# Nanobody variants against a bacterial ABM domain-containing protein

The target is a bacterial ABM domain-containing protein: MPVTLINVFSVPHTKEAEFVQWWQEVKEHITKQEGFISGKFHTSIKPDSKFNYINVALWENEEVYWKAYEKSVTPMKAKLGELGVEMTPALYHVAFEY

The starting nanobody, numbered sequentially along its chain, is: QVQLQESGGGLVQPGGSLRLSCAASGFTDIVKRESWVRQAPGEGREWVSSIYPVDGSAYYADSVKGRFTIARDNVKNTLYLLMDSLKSDDTAVYYCAKVAIVVSSNDLNVYWGQGTQVTVSS

Modelled complex:
């Protein structure tokens, strides 16, 4: 059963350029992992949003997502700490369609 | 290829003023934010200021607040940094950077200029 990843980021104004480069590197690797379906990485319209970047992606199941995370994101997490970026990934099912 | 070209750097005495400009060529992407970043000899890059085109909001590093002003001319598509009350600590290469949505792919990209030298010397 496919799952929806929603990962919310709080990125300091001082580090947005470096954060975008971080995502560019992660994206190149994670989109090649087994079980990746599709995704859209969003940036907030207004600069004062608490979560100024949000990733929404579809994965085949929970196990393949966390395996891909371990391979593609975990090695890059230290860089997020250096940038002061807070990241909160979680997996969801669709509750309603409308 | 998109190119950003900074200008307006130079040698100035302490207390002096400079205006840096950043012109873009070949740039058709939707700009999310524009920034000035500087790098002093032997140091890492230091963020100076950013401006967001959506509402014109601007942000400054504590070290430059009250002395520097970021501005944008939407007609000329040019970013400025107005620097007043310059100090020796402001000596650095100044780069402009733009974070923009690439229209053809909807991806964000970061564009950097080549840099312009600012030297504040007594």
């Amino acid at each position: 059963m496919p799952v929806t990843l929603i990962n919310v980021f709080s990125v300091p104004h001082t580090k947005e350029a470096e954060f975008v480069q971080w995502w560019q590197e992660v994206k190149e690797h994670i989109t090649k992992q087994e079980g990746f379906i599709s995704g859209k990485f969003h940036t907030s319209i207004k600069p004062d949003s608490k979560f100024n970047y949000i990733n929404v992606a579809l994965w085949e199941n929970e196990e393949v997502y966390w395996k891909a995370y371990e391979k593609s994101v975990t090695p890059m997490k230290a860089k997020l700490g250096e940038l002061g970026v807070e990241m909160t990934p979680a997996l969801y099912h669709v509750a309603f369609e409308y | 290829q998109v190119q950003l070209q900074e200008s307006g750097g130079g040698l100035v005495q302490p207390g002096g003023s400079l205006r840096l400009s950043c012109a873009a060529s070949g740039f058709t992407d939707i700009v999310k934010r524009e920034s000035w970043v500087r790098q002093a000899p032997g140091e890492g890059r230091e963020w100076v200021s950013s401006i967001y085109p959506v509402d014109g909001s601007a942000y400054y590093a504590d070290s430059v607040k009250g002395r520097f002003t970021i501005a944008r001319d939407n007609v000329k598509n040019t970013l400025y940094l107005l620097m007043d009350s310059l100090k020796s600590d402001d000596t650095a290469v100044y780069y402009c950077a733009k974070v923009a949505i690439v229209v053809s792919s909807n991806d964000l990209n970061v564009y950097w200029g080549q840099g312009t030298q600012v030297t504040v010397s007594s």

All structures and binding changes described here are computed predictions, not laboratory measurements.

## CDR2 and CDR3 around target P47, V20 and K27

Variant 1 mutates the nanobody from S to T at position 57 in CDR2 and from L to M at position 108 in CDR3. It is predicted to be neutral, so the start remains the running best. T57 rests against target P47, which serine only grazes. M108 keeps leucine's contacts with target V20, T43 and Q24 and also reaches Y53, with no net benefit.

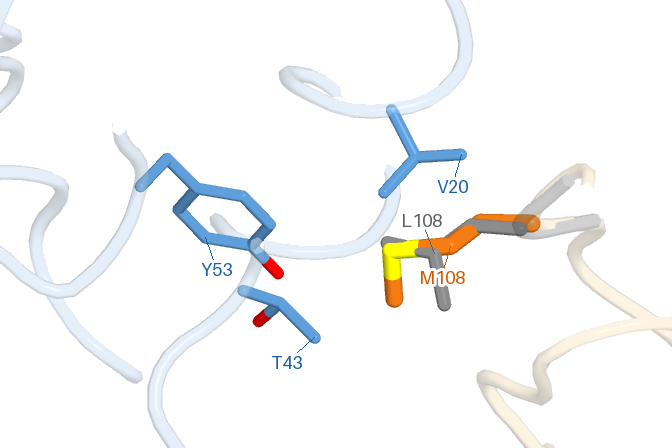
L to M at position 108 beside target V20, T43 and Y53, with the old side chain gray, the new one orange and target residues blue. Here and below, any dashes link polar atoms that lie close in one sampled model; the discussion ignores those that don't recur across predictions.

Variant 2, Y to S at position 52 with L to K at position 108, is strongly disfavored by the calculation. In the running best, Y52 hydrogen-bonds to target H13 and E16 and lies against H13 and P47. The variant has no reliable pose, but losing the ring and putting a charge beside target V20 are both plausible costs.

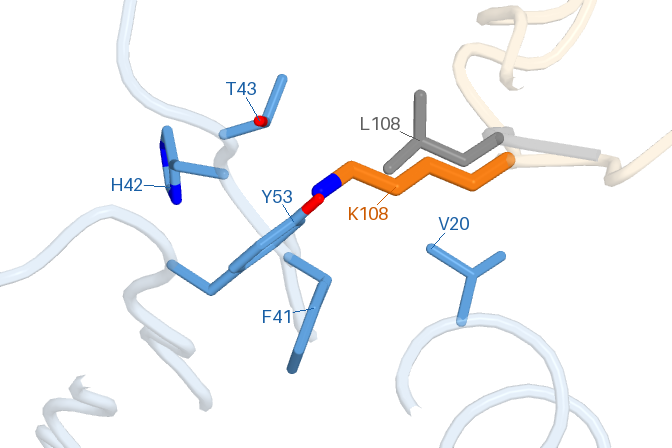
L to K at position 108, overlaid on the earlier design's pose, with target V20, F41, T43 and Y53.

Variant 3 combines V to K at position 54 with D to P at position 107. Predicted binding is much weaker. V54 originally brushes target I45 and P47, while D107 forms a salt bridge with target K27. Proline cannot supply that charge, and lysine may suit the nonpolar loop residues poorly, though the new complex is too uncertain to show either effect.

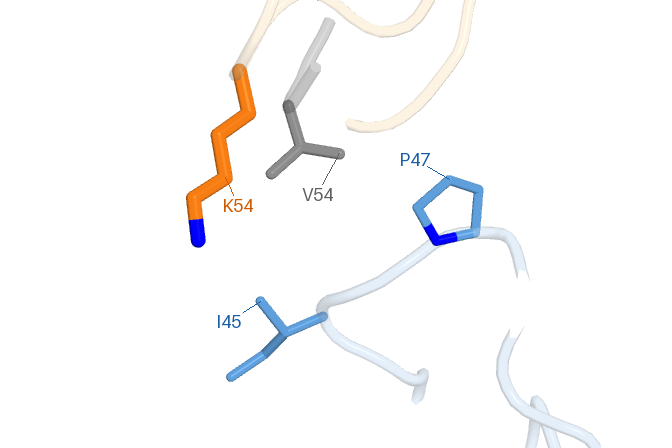
V to K at position 54, near target I45 and P47.

## CDR1 and its neighbors around target H13 and E16

Variant 4, R to K at position 33 with L to I at position 108, is predicted to be deleterious. R33 in CDR1 pairs with target E16 and hydrogen-bonds to the backbone of H13. The mutations preserve charge and hydrophobicity, suggesting that shape matters, but no dependable pose is available to check this.

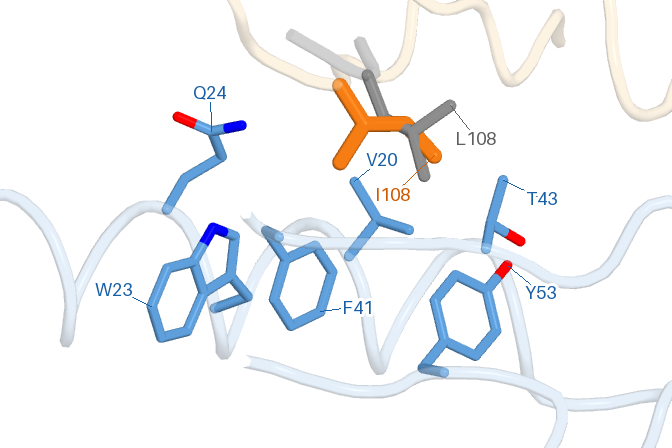
L to I at position 108, among target V20, Q24, F41 and T43.

Variant 5 makes S to T at position 50 and D to M at position 55, and predicted binding falls sharply. S50 has no consistent target contact, D55 only skims target P47, and the variant cannot be placed with confidence. These contacts do not explain the loss.

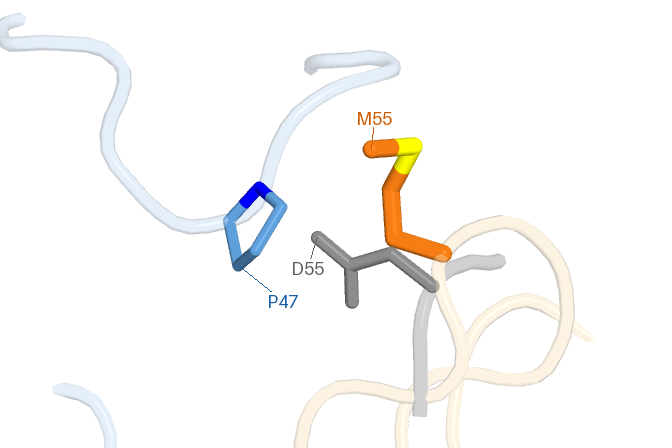
D to M at position 55, next to target P47.

Variant 6 pairs R to K at position 33 with N to F at position 109. The calculation disfavors it and leaves its pose unresolved. Phenylalanine cannot replace the side-chain hydrogen bond from N109 to target Q24, and lysine may not reproduce arginine's contacts with target H13 and E16.

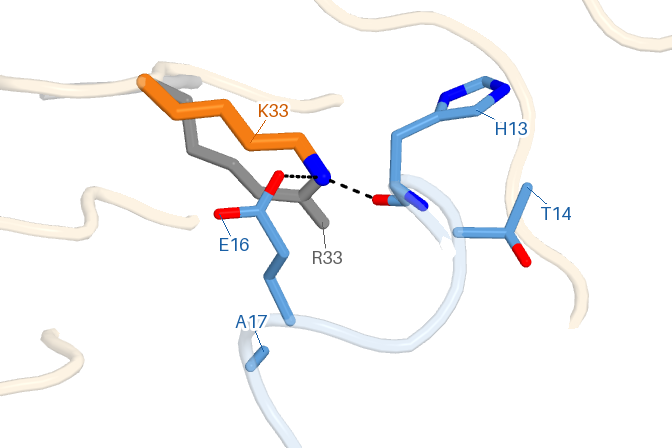
R to K at position 33, with target H13, T14, E16 and A17.

In variant 7, Y to K at position 52 and Y to N at position 59 give much weaker predicted binding. Both tyrosines lie against target H13 in the running best. No trustworthy pose emerges, possibly because the aromatic surface around that histidine is gone.

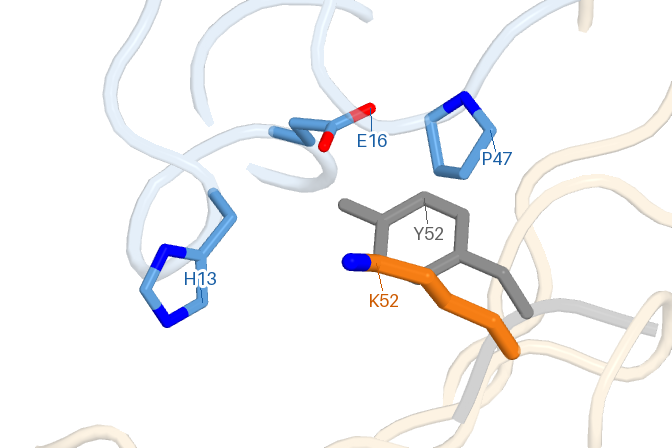
Y to K at position 52, facing target H13, E16 and P47.

Variant 8, Y to N at position 52 with V to F at position 110, is predicted to be deleterious. Its geometry is uncertain. Asparagine can hydrogen-bond but lacks tyrosine's reach and flat face, and phenylalanine may be too large where V110 meets A17 and V20 on the target helix.

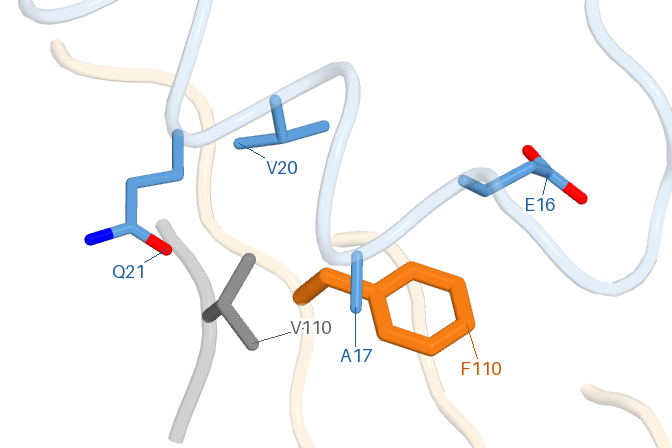
V to F at position 110, by target E16, A17, V20 and Q21.

Variant 9, still built on the start, makes R to E at position 33 and S to D at position 104. It is predicted to be beneficial and becomes the running best. E33 gives up arginine's salt bridge and hydrogen bond and only grazes target H13, while position 104 has no steady contact before or after. Nanobody K32, however, gains a hydrogen bond to the backbone of target S44. A rearranged CDR1 could explain the gain, but neither mutation can be credited alone.

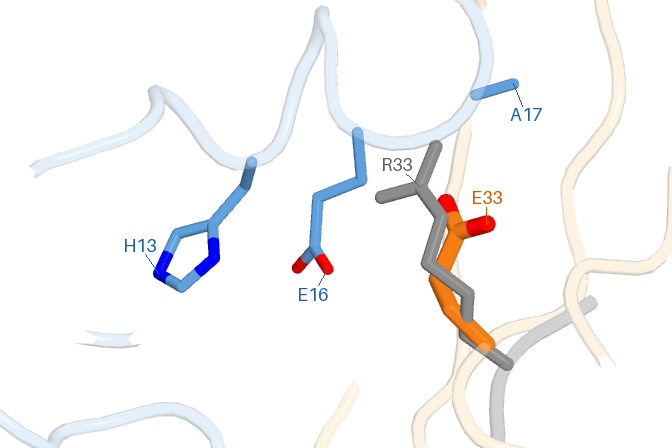
R to E at position 33, near target H13, E16 and A17.

## The target helix and the adjoining strands

Variant 10 introduces S to M at position 57 and V to L at position 110. It is strongly disfavored by the calculation and is dropped. S57 lightly touches target P47, and V110 fits against target A17, V20 and Q21. The larger side chains may crowd either site, although there is no reliable pose to confirm it.

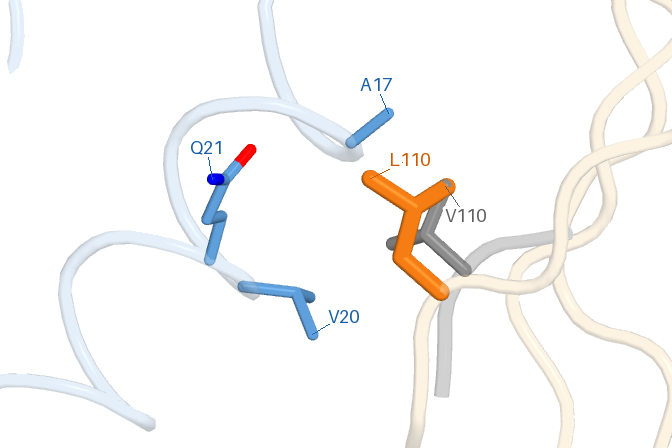
V to L at position 110, beside target A17, V20 and Q21.

With V to T at position 31 and L to M at position 108, variant 11 has stronger predicted binding, and both mutations carry forward. Neither residue at position 31 contacts the target steadily. M108 again adds target Y53 to leucine's contacts. Since the same addition accompanies a neutral result in variant 1, an indirect effect of T31 on CDR1 is also possible.

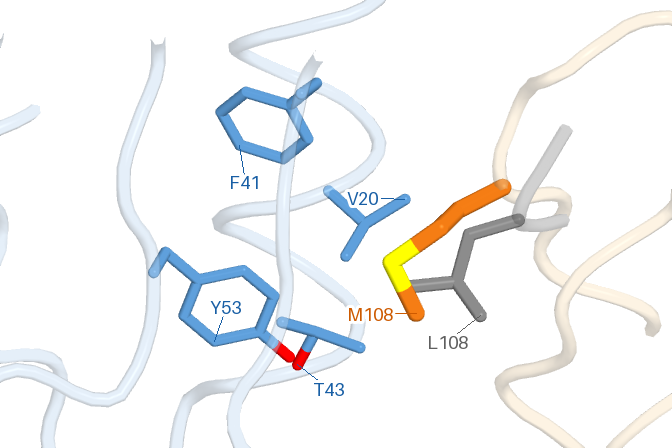
L to M at position 108, with target V20, F41, T43 and Y53.

Variant 12 makes E to Q at position 33 and V to I at position 99. The calculation favors it, making it the running best. Q33 restores the hydrogen bond to the backbone of target H13, plausibly because its amide can donate one where glutamate cannot. It also removes a negative charge near target E16. I99, one carbon larger than valine, keeps the contact with target A17 and extends to E16. Either mutation or both may contribute.

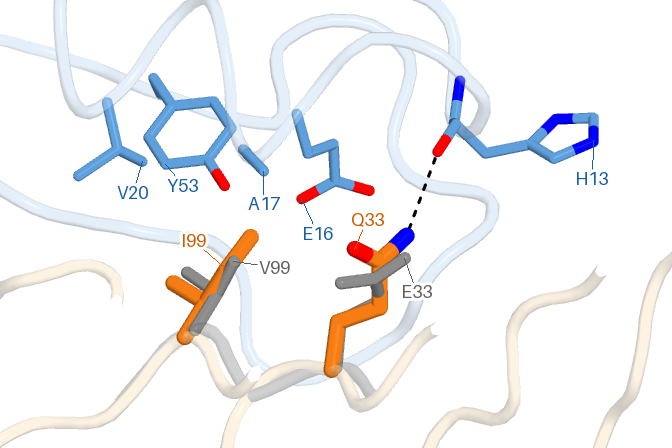
V to I at position 99 and E to Q at position 33, with target H13, E16, A17 and V20.

Variant 13, A to P at position 58 with M to I at position 108, is predicted to be neutral and is not kept. Position 58 makes no lasting contact in either form. I108 trades target Y53 for V20 and F41, retaining T43 and the backbone hydrogen bond to Q24. This patch appears to accept several aliphatic shapes.

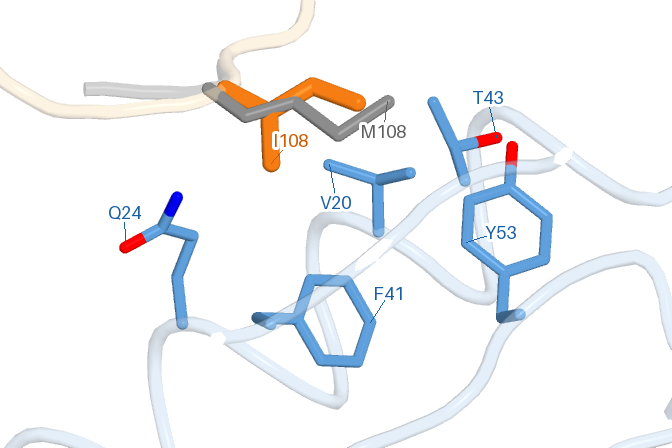
M to I at position 108, among target V20, Q24, F41, T43 and Y53.

Variant 14 combines S to T at position 57 with M to L at position 108. Predicted binding is stronger, and this is the new running best. Threonine's extra methyl group probably accounts for its firmer contact with the ring of target P47. L108 releases target Y53 and regains V20, so reaching Y53 appears unnecessary.

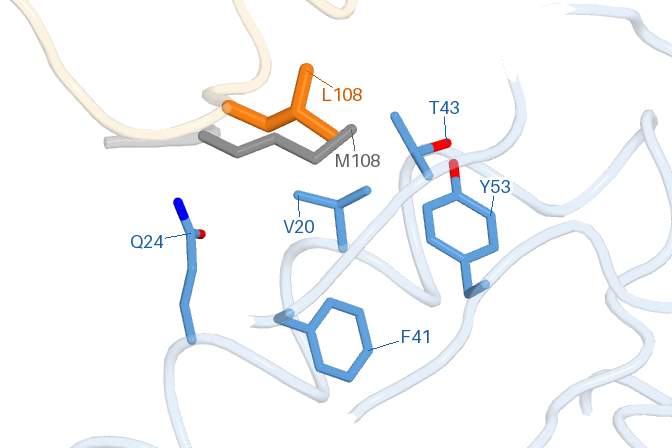
M to L at position 108, with target V20, Q24, F41, T43 and Y53.

## Contacts along target H13 to K27 and at P47

Variant 15, Y to N at position 59 with L to F at position 108, is disfavored by the calculation. N59 still touches target H13, and F108 adds target F41 and Y53. Elsewhere, T57 loses its contact with target P47 and N109 its hydrogen bond to target Q24. The bulky ring may shift the nanobody, or the smaller N59 may support CDR2 less well.

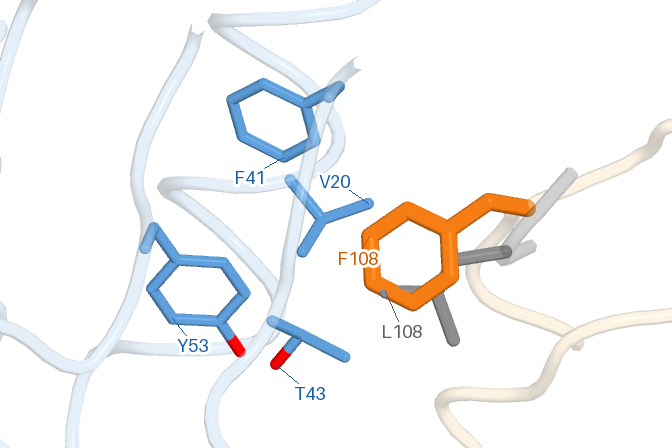
L to F at position 108, beside target V20, F41, T43 and Y53.

In variant 16, D to E at position 107 and N to P at position 109 weaken predicted binding. E107 keeps the charge but loses the salt bridge to target K27, and P109 loses the hydrogen bond to target Q24. Nanobody I101 now meets target T43 in place of L108, and the N106 backbone bonds to target K27, while K32 loses its salt bridge to target E16. CDR3 seems to rearrange without recovering what it gives up.

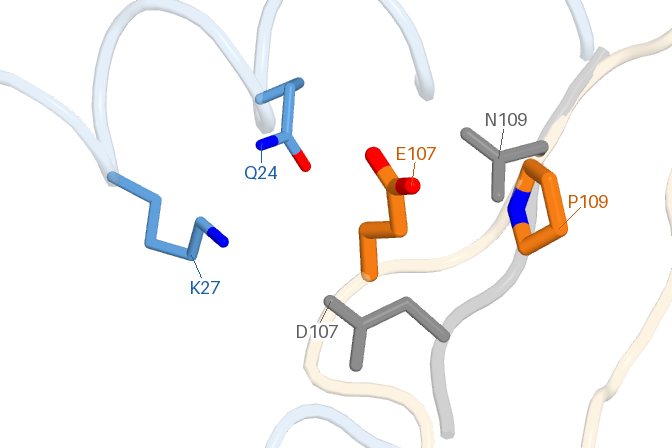
D to E at position 107 and N to P at position 109, opposite target Q24 and K27.

Variant 17 makes Q to H at position 33 and I to L at position 99, and is predicted to be deleterious. H33 leans on target E16 instead of bonding to the H13 backbone, and L99 exchanges target A17 for V20. The K32 hydrogen bond to target S44 disappears, as does the packing of V54 on target I45 and of V110 on target V20. Local shape changes seem to spread across the interface.

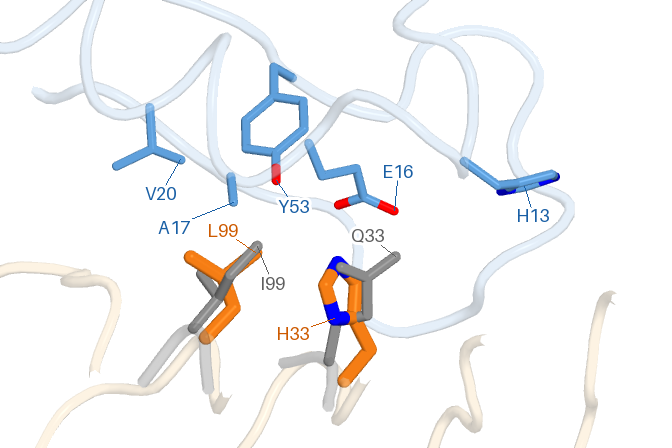
I to L at position 99 and Q to H at position 33, with target H13, E16, A17 and V20.

Variant 18 has T to S at position 57 and N to Y at position 109. Predicted binding is weaker. S57 is left with a glancing contact to target P47, and Y109 finds no steady partner to replace target Q24. Either loss could be responsible.

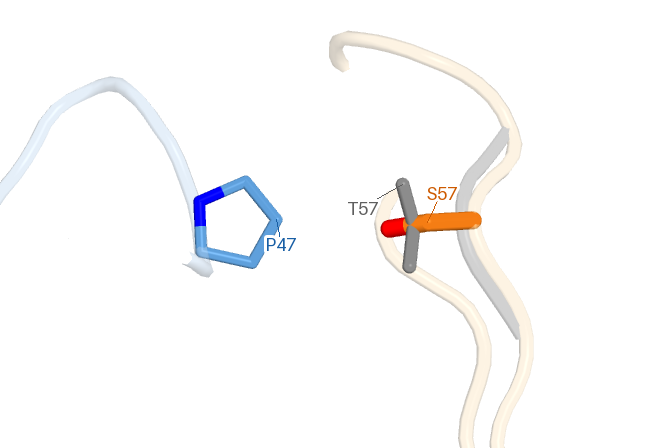
T to S at position 57, next to target P47.

Variant 19, Q to S at position 33 with I to Y at position 99, is strongly disfavored by the calculation. S33 appears too short to reach the backbone of target H13. Y99 covers target E16, A17 and V20 and hydrogen-bonds to the A17 backbone. Yet K32 loses its bond to target S44, Y52 its packing on target E16, and V54 its contact with target I45. The large ring may hold the other loops away.

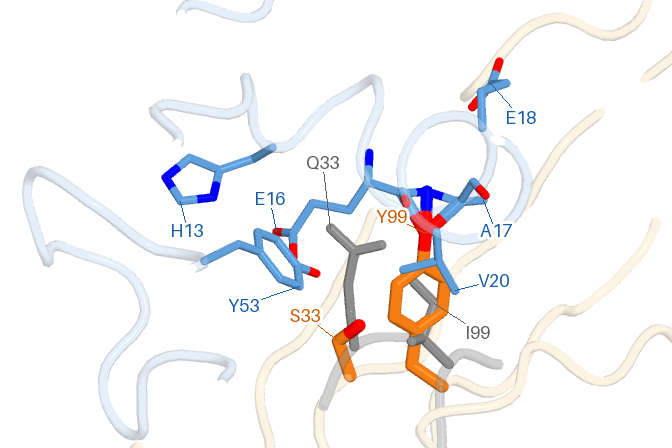
I to Y at position 99 and Q to S at position 33, with target H13, E16, A17 and V20.

## The whole interface

The overall best is variant 14, with much stronger predicted binding than the start. It carries V to T at position 31, R to Q at position 33, S to T at position 57, V to I at position 99 and S to D at position 104.

Its sequence is: QVQLQESGGGLVQPGGSLRLSCAASGFTDITKQESWVRQAPGEGREWVSSIYPVDGTAYYADSVKGRFTIARDNVKNTLYLLMDSLKSDDTAVYYCAKIAIVVDSNDLNVYWGQGTQVTVSS

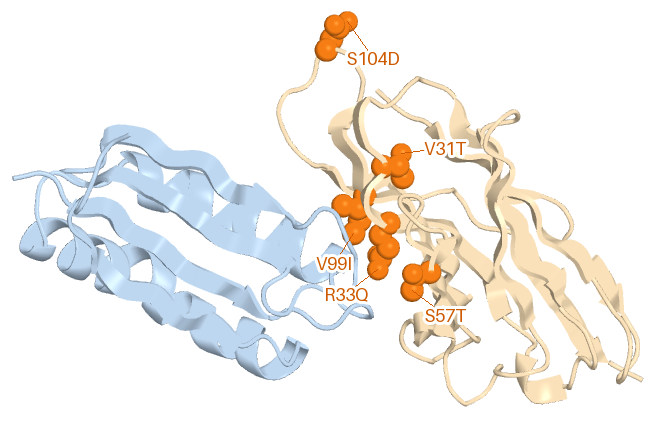
The final complex, with the target pale blue, the nanobody pale orange and side chains that differ from the start as orange spheres.

Along the target helix, the predictions favor moderately sized aliphatic side chains in CDR3: I99 against target E16 and A17, V110 against A17 and V20, and L108 against V20 and T43. Short polar residues complete this face, with N109 hydrogen-bonding to target Q24 and D107 pairing with target K27.

Around target H13, they favor aromatic packing from nanobody W47, Y52 and Y59, and a neutral hydrogen-bond donor, Q33. Nanobody K32 links target E16, T43 and S44, while the compact V54, D55 and T57 cover target I45 and P47. The roles of K32 and W47 rest on modelled contacts alone, since neither is mutated.

Because the mutations come in pairs, cautions about single positions are inferences. The predictions argue against replacing Y52 or Y59, enlarging V110, putting aromatic rings at positions 99 or 108, and giving up the polar contacts of D107 and N109. They favor extra packing only where the rest of the interface stays in place.